The target is a DUF6429 domain-containing protein from Bacillota, possibly a single domain of it: MSNNMTVEQAIKELTLLLLYLTSWEEDEPFGKFHRSWKGYDFDVLNELTDENLITGSHKAKSVYLTEQGVEKAKELVEKYLGRNK

The starting design is a minibinder of 69 residues: MKSFEERKREVAKLLVKMMKRQGDEELFEKLKYLFAEAFYTIEYEEKGENKYSKEYFKKTFEKVYEELN

Structure prediction before any mutation:
Amino acid sequence: MSNNMTVEQAIKELTLLLLYLTSWEEDEPFGKFHRSWKGYDFDVLNELTDENLITGSHKAKSVYLTEQGVEKAKELVEKYLGRNK
Amino acid sequence: MKSFEERKREVAKLLVKMMKRQGDEELFEKLKYLFAEAFYTIEYEEKGENKYSKEYFKKTFEKVYEELN
């Protein structure tokens, strides 16, 4: 991980975190999926899509978090919120 | 089953805890903005209209910050 974080990198991480924190679970035959509304800059959402953290049709009003996306979001929770000291 | 208001407050509390650990004023302003955009969209999608402005949601975030300090 770079020791330098730009505001742009921080916005991307916080956007993924918000997508996760505001997501709801949908049941499917092979498991539950996390779905979340598109309430963020499309350029940021495209970057998250390119990193395989979210997926979904460009025309849809919502995205799905991929398994990688959910795992990354959980890492961000630990990074920013941590367990109480 | 959590209501819109409960989810709004829960997410705001988590994000404010992040800000207390970071101590970065610029990041606080960006996160407040992102929170407001997110919940403005969520309200519209769930209710079909917005009862509250984006400024209302920014004030929600600020109030939670004051409550947790």

The site centres on a hydrophobic helical surface of the target that includes Ile11, Leu14, Leu17, Leu18, Leu21 and Thr22. Target Val77, Tyr80 and Leu81 flank it on one side, and Trp37, Gly39, Tyr40 and Lys61 on another. The binder faces this site with its first two helices, and the starting design serves as the initial running best. All structures and changes in binding described here come from a computer model's assessment of predicted interfaces, not from measurement.

Q: What happens with p.Val11Ile and p.Arg21Glu in the binder's first helix, plus p.Glu45Arg in its second?

A: The predicted effect is strongly negative. Originally, binder Val11 rests on target Leu21, binder Arg21 lies against target Leu81 and hydrogen-bonds to its backbone, and binder Glu45 meets target Trp37. The variant cannot be placed reliably. The charge reversals are plausible causes, but neither is isolated.

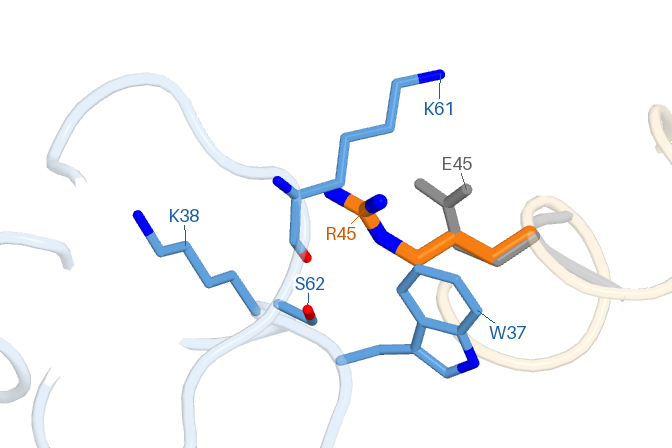
The p.Glu45Arg mutation is overlaid on the earlier pose, with the old side chain gray, the new one orange, and target Trp37, Lys38, Lys61 and Ser62 blue. Dashes in these pictures mark polar contacts in a single prediction; the description keeps to bonds found in a majority of the models.

Q: How does the binder fare with p.Met18His, p.Leu31Tyr and p.Phe35Tyr, spread over both helices?

A: The modelled interface deteriorates sharply. Binder Met18 had nestled among target Leu17, Tyr80 and Leu81, while binder Leu31 met target Leu14 and binder Phe35 grazed target Leu18. No dependable arrangement remains, perhaps because each mutation brings polar atoms to an oily surface.

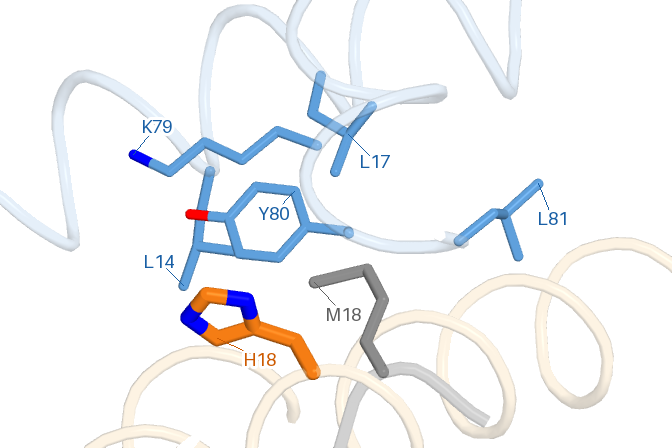
The p.Met18His mutation is shown with target Leu17, Tyr80 and Leu81.

Q: What about p.Leu14Ala in the first helix with p.Glu37Arg and p.Glu45Leu in the second?

A: This is a large predicted loss. Beforehand, binder Leu14 spans target Leu21 and Leu81, binder Glu37 skims target Gly39, and binder Glu45 leans on target Trp37. Afterwards the binder's placement is uncertain. Lost hydrophobic bulk and altered charge could both contribute.

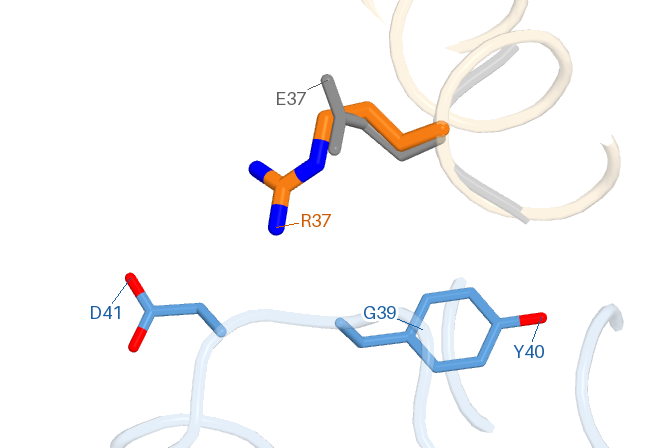
The p.Glu37Arg mutation is overlaid on the earlier pose beside target Gly39, Tyr40 and Asp41.

Q: What does p.Leu34Gln, in the second helix, do alone?

A: Its predicted effect is negative. The leucine lightly brushes target Ile11, Leu14, Thr15, Leu18 and Tyr40, and glutamine keeps all these touches except that with Leu14. A polar amide probably suits this largely nonpolar neighbourhood less well.

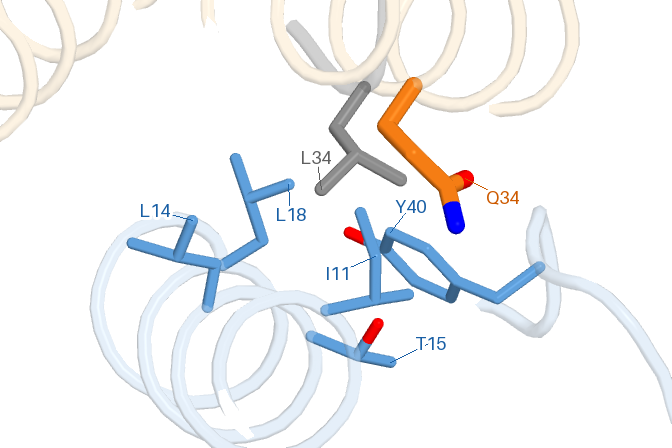
The p.Leu34Gln mutation appears among target Ile11, Leu14, Thr15, Leu18 and Tyr40.

Q: Suppose the second helix takes p.Leu27Phe, p.Leu34Phe and p.Glu45Asp together?

A: A steep predicted loss follows. Binder Leu27 had rested on target Leu14, with binder Leu34 nearby and binder Glu45 against target Trp37. The variant finds no convincing position. The rings may crowd the interface, or aspartate may fall short.

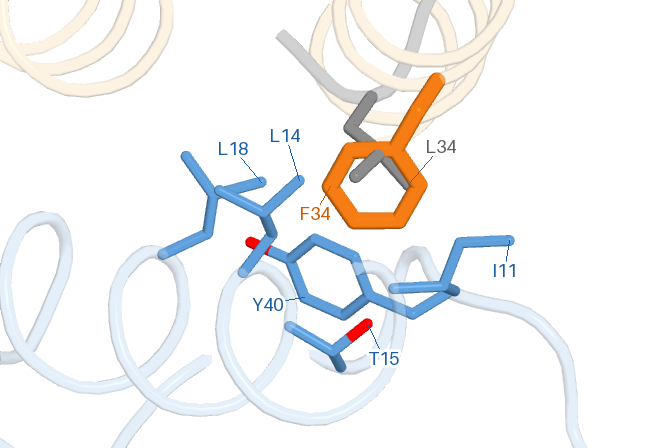
The p.Leu34Phe mutation is drawn with target Ile11, Leu14, Leu18 and Tyr40.

Q: What comes of p.Lys30Ile, also in the second helix?

A: The modelled interface improves greatly, and this variant becomes the running best. Lysine had no stable target contact, whereas isoleucine settles against target Leu14. Covering that leucine with a nonpolar side chain appears to outweigh the contact lost between binder Val11 and target Leu21.

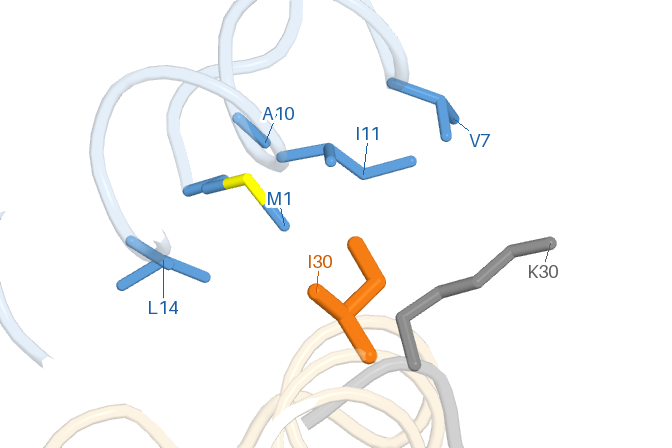
The p.Lys30Ile mutation is shown with target Val7, Ala10, Ile11 and Leu14.

Q: With binder Ile30 carried forward, what is the effect of p.Leu15Gln in the first helix?

A: It brings a predicted loss. Both side chains lie against target Leu18, so the difference is probably chemical: an amide is a poorer partner for leucine than another hydrocarbon is.

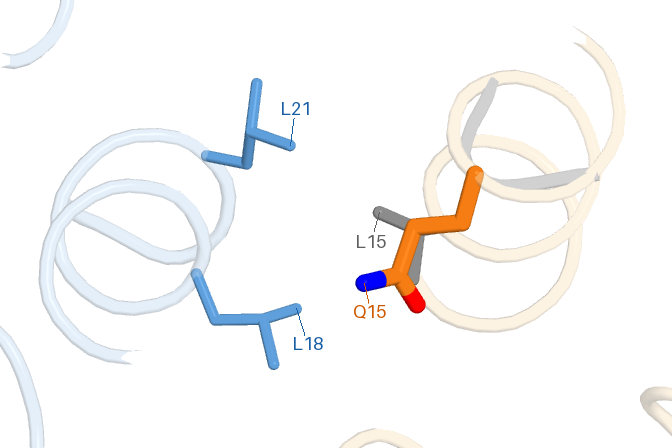
The p.Leu15Gln mutation appears beside target Leu18 and Leu21.

Q: How do p.Met18Leu in the first helix and p.Ala38Val and p.Thr41Ala in the second work out?

A: Their predicted effect is heavily negative. In the running best, binder Met18 contacts target Leu17, Tyr80 and Leu81, while binder Ala38 and Thr41 sit against target Tyr40 and Gly39, respectively. The variant has no trustworthy placement. All the replacements are nonpolar, which suggests that hydrophobicity alone is not enough.

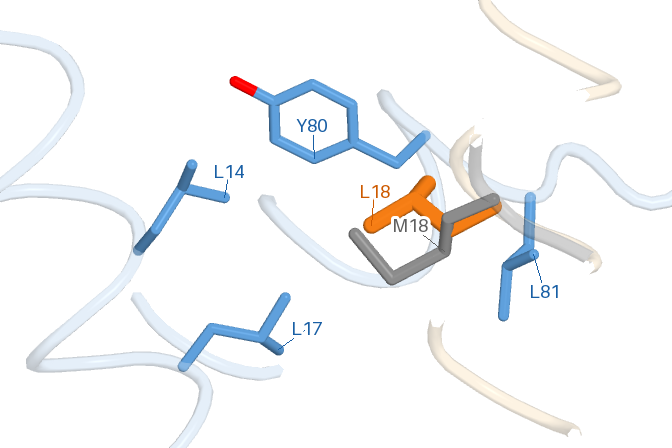
The p.Met18Leu mutation is overlaid on the earlier pose with target Leu17, Tyr80 and Leu81.

Q: What if the second helix receives just p.Leu34Ile?

A: The modelled interface deteriorates severely. Binder Leu34 now presses on target Leu14 and Leu18 in the running best, but with isoleucine the model cannot settle on a complex. Isoleucine is the same size and branches nearer the backbone, so shape is the likely problem.

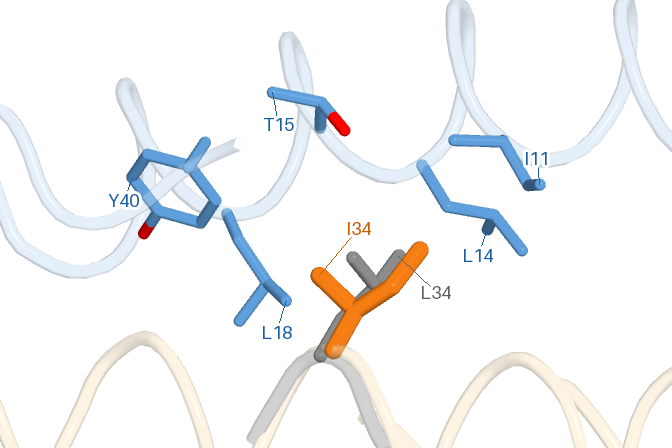
The p.Leu34Ile mutation is shown among target Ile11, Leu14, Thr15, Leu18 and Tyr40.

Q: And p.Asp24Ala, in the loop joining the two helices?

A: The result is a large predicted loss. The aspartate only grazes target Met1, yet the alanine variant cannot be positioned with confidence. The contacts do not explain this, although aspartate may help shape the binder's own turn.

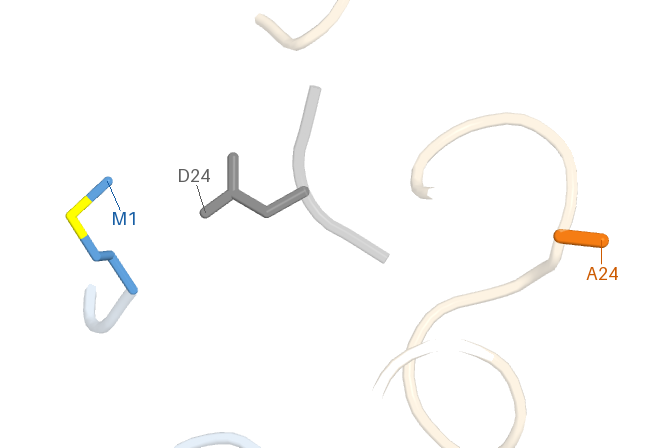
The p.Asp24Ala mutation is overlaid on the earlier pose near target Met1.

Q: What follows from p.Arg21Asp in the first helix with p.Leu27Trp and p.Glu45Leu in the second?

A: The predicted effect is negative. Binder Asp21 gives up arginine's hydrogen bond and packing with target Leu81 and merely brushes target Tyr80. Binder Leu45 still lies against target Trp37 and Lys61 but loses the salt bridge to that lysine. Binder Trp27 keeps target Met1 and Leu14 and adds Tyr80, which may partly offset the missing polar interactions.

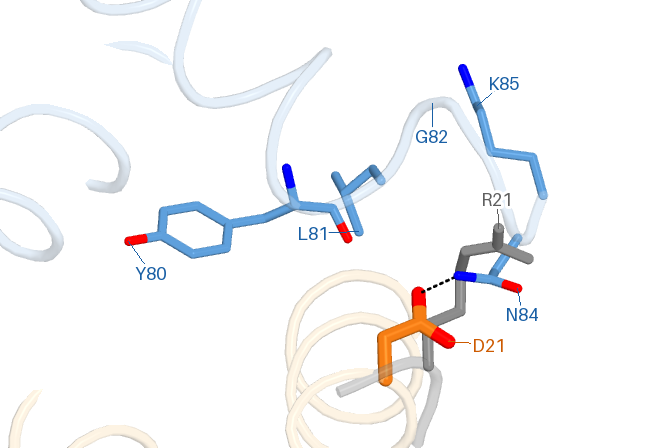
The p.Arg21Asp mutation is drawn with target Tyr80, Leu81 and Gly82.

Q: How does p.Gln22Tyr, at the end of the first helix, turn out?

A: It produces a major predicted loss. The glutamine rests on target Tyr80 and hydrogen-bonds to its backbone, while the tyrosine variant lacks a reliable pose. A bulky ring probably cannot reproduce the amide's bonding geometry.

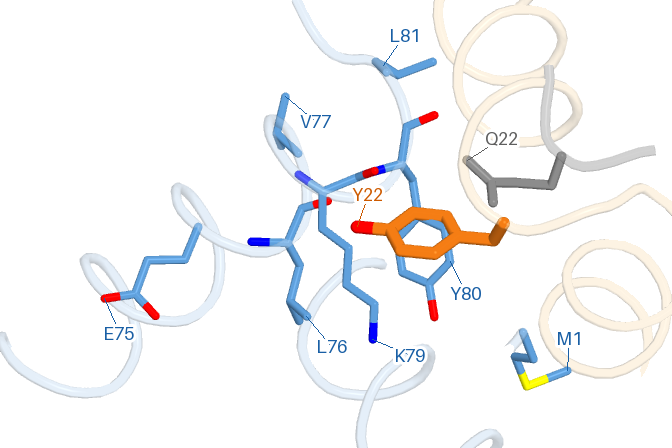
The p.Gln22Tyr mutation is overlaid on the earlier pose near target Lys79, Tyr80 and Leu81.

Q: What does p.Ala38Leu do in the second helix?

A: The modelled interface deteriorates greatly. Alanine sits against target Tyr40, but with leucine the binder shifts, and the new side chain meets target Leu14 and Tyr80 instead. Binder Ile30 also loses target Leu14. The original arrangement seems to leave room for only a small residue.

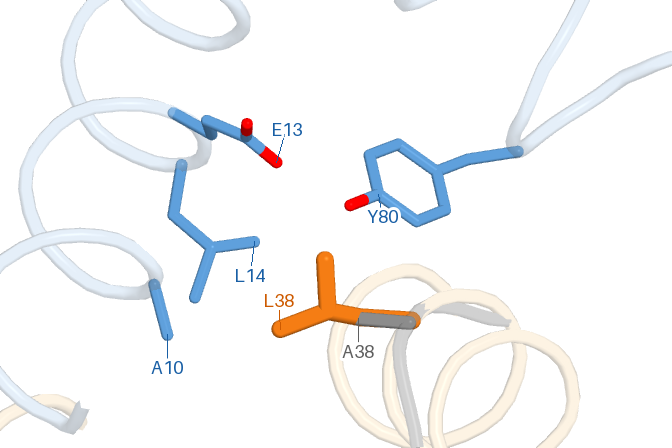
The p.Ala38Leu mutation is shown with target Ala10, Glu13, Leu14 and Tyr80, the old binder overlaid on the new pose.

Q: What is the effect of p.Glu45Asp by itself, farther along that helix?

A: The predicted effect is strongly negative. Glutamate lies along target Trp37 and Lys61 and forms a salt bridge with the lysine, whereas aspartate leaves the complex uncertain. The charge is unchanged, so reach and packing probably matter. That fits the milder loss of the recent variant containing binder Leu45, which keeps the packing.

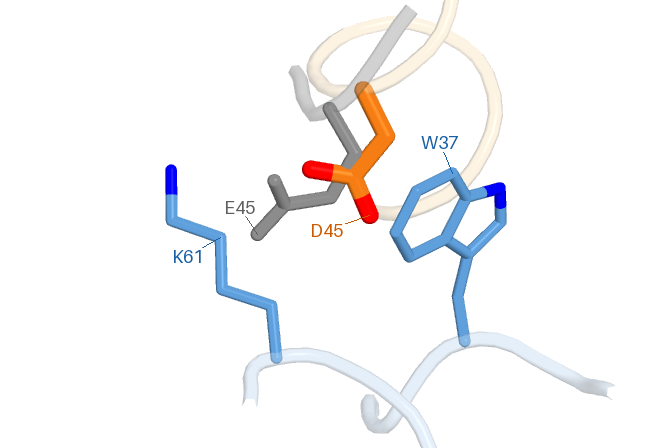
The p.Glu45Asp mutation appears with target Trp37 and Lys61.

Q: How about p.Leu34Ser, p.Ile42Asn and p.Glu45Met, all in the second helix?

A: Together they give a large predicted loss. Binder Ser34 keeps target Leu14 but loses Leu18, and binder Asn42 only skims target Thr22 and Trp37, where isoleucine sat firmly on Thr22. Binder Met45 retains the packing without the salt bridge. Elsewhere, binder Val11 regains target Leu21, but binder Leu27 and Ile30 leave target Leu14. Thinner hydrophobic coverage is a plausible shared cause.

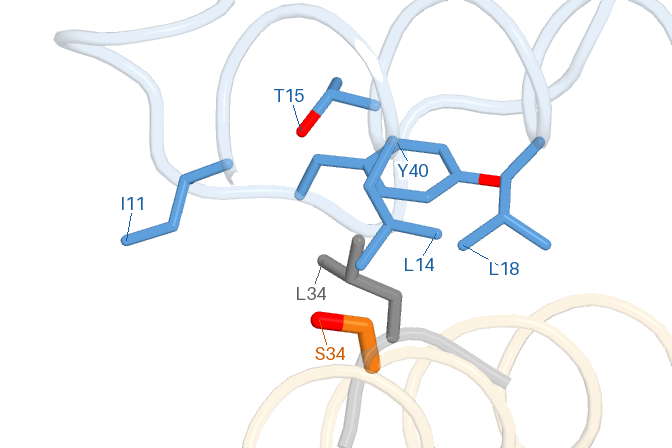
The p.Leu34Ser mutation is drawn with target Ile11, Leu14, Leu18 and Tyr40.

Q: What happens with p.Lys17Leu in the first helix?

A: There is a predicted gain, making this the running best. Lysine and leucine both make only glancing contact with target Leu81, so the contacts offer no clear explanation. Leucine may suit the nonpolar edge better or steady the helix.

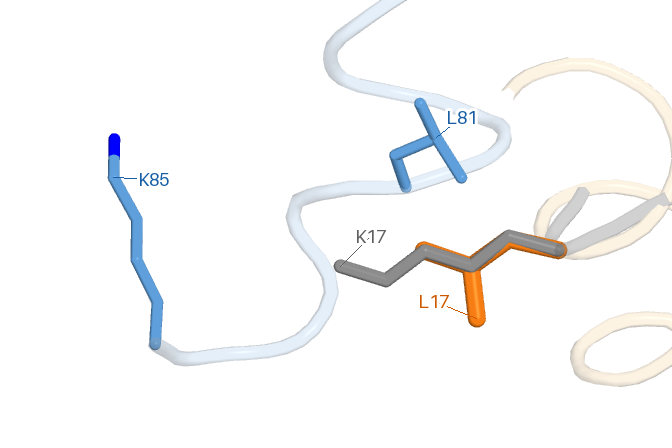
The p.Lys17Leu mutation appears near target Leu81 and Lys85.

Q: With binder Leu17 and Ile30 in place, what comes of p.Leu14Ile in the first helix and p.Leu31Ala and p.Glu37Gln in the second?

A: The predicted effect is strongly positive, and all three mutations join the running best. Binder Ile14 keeps target Leu21 but releases Leu81, binder Ala31 only grazes the target Leu14 that leucine had pressed on, and binder Gln37 skims target Gly39 as glutamate did. New contacts arise elsewhere: binder Leu15, Met18 and Met19 reach target Leu21, Val77 and Tyr80, respectively. The first helix may be seating more closely, though no single mutation can be credited.

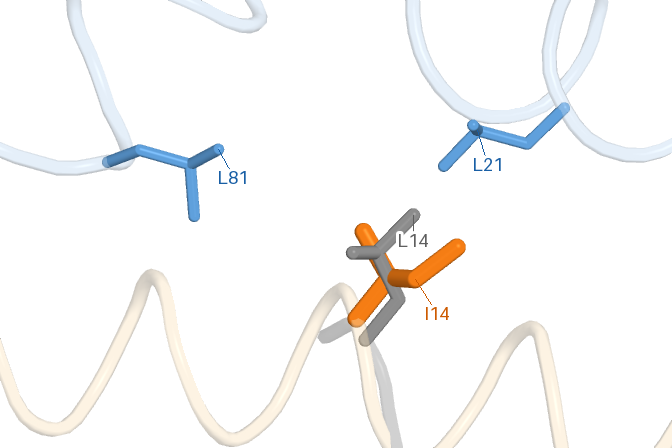
The p.Leu14Ile mutation is shown with target Leu21 and Leu81.

Q: What does p.Ile14Phe do in the first helix?

A: The predicted effect is roughly neutral, so the running best keeps isoleucine. Phenylalanine retains target Leu21 and adds Val77 and Leu81. The broader contact brings no clear benefit, perhaps because accommodating the ring has its own cost.

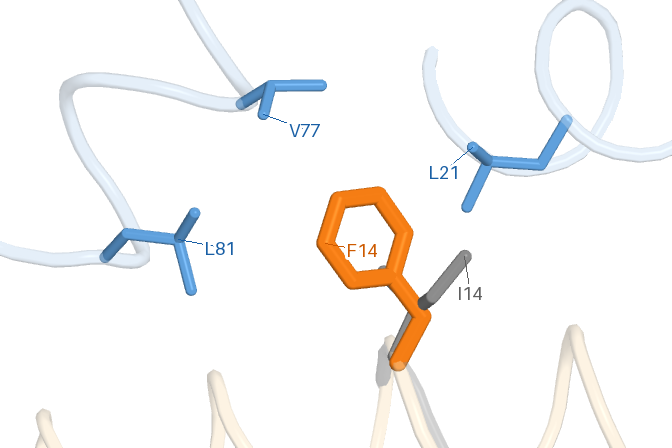
The p.Ile14Phe mutation appears with target Leu21, Val77 and Leu81.

The overall best design carries p.Leu14Ile, p.Lys17Leu, p.Lys30Ile, p.Leu31Ala and p.Glu37Gln, with a confidently modelled interface and a large predicted gain over the start: MKSFEERKREVAKILVLMMKRQGDEELFEIAKYLFAQAFYTIEYEEKGENKYSKEYFKKTFEKVYEELN

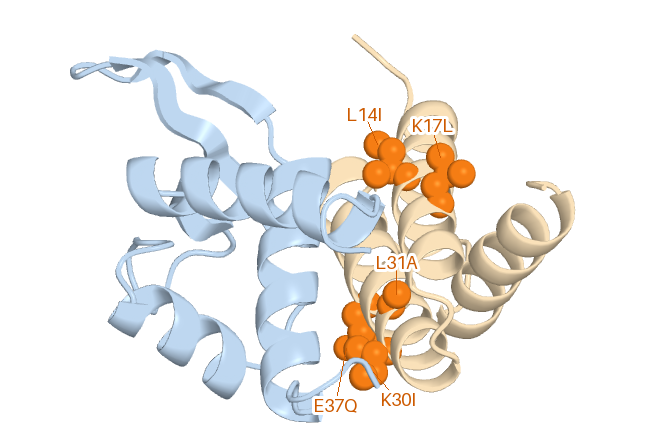
The final complex shows the target in pale blue and the binder in pale orange, with side chains that differ from the start as orange spheres.

Against this target, the predictions favor a closely fitted hydrophobic centre. On the binder's first helix, that means isoleucine or phenylalanine at position 14 against target Leu21, leucine at 15 against target Leu18 and Leu21, and methionine at 18 among target Leu17, Val77, Tyr80 and Leu81, with binder Leu17 and Met19 alongside. On the second helix, binder Leu27, Ile30 and Leu34 gather around target Leu14, a small Ala38 fits against target Tyr40, and binder Phe39 and Ile42 cover target Thr22.

At the edges, the predictions favor polar side chains with enough reach: binder Arg21 and Gln22 to hydrogen-bond with the backbone of target Leu81 and Tyr80, and binder Glu45 to lie along target Trp37 and Lys61. They also favor keeping Asp24 in the binder's loop. They weigh against polar residues at binder positions 15 and 34, isoleucine at 34, added bulk at 22 or 38, and shortening the acid at 45.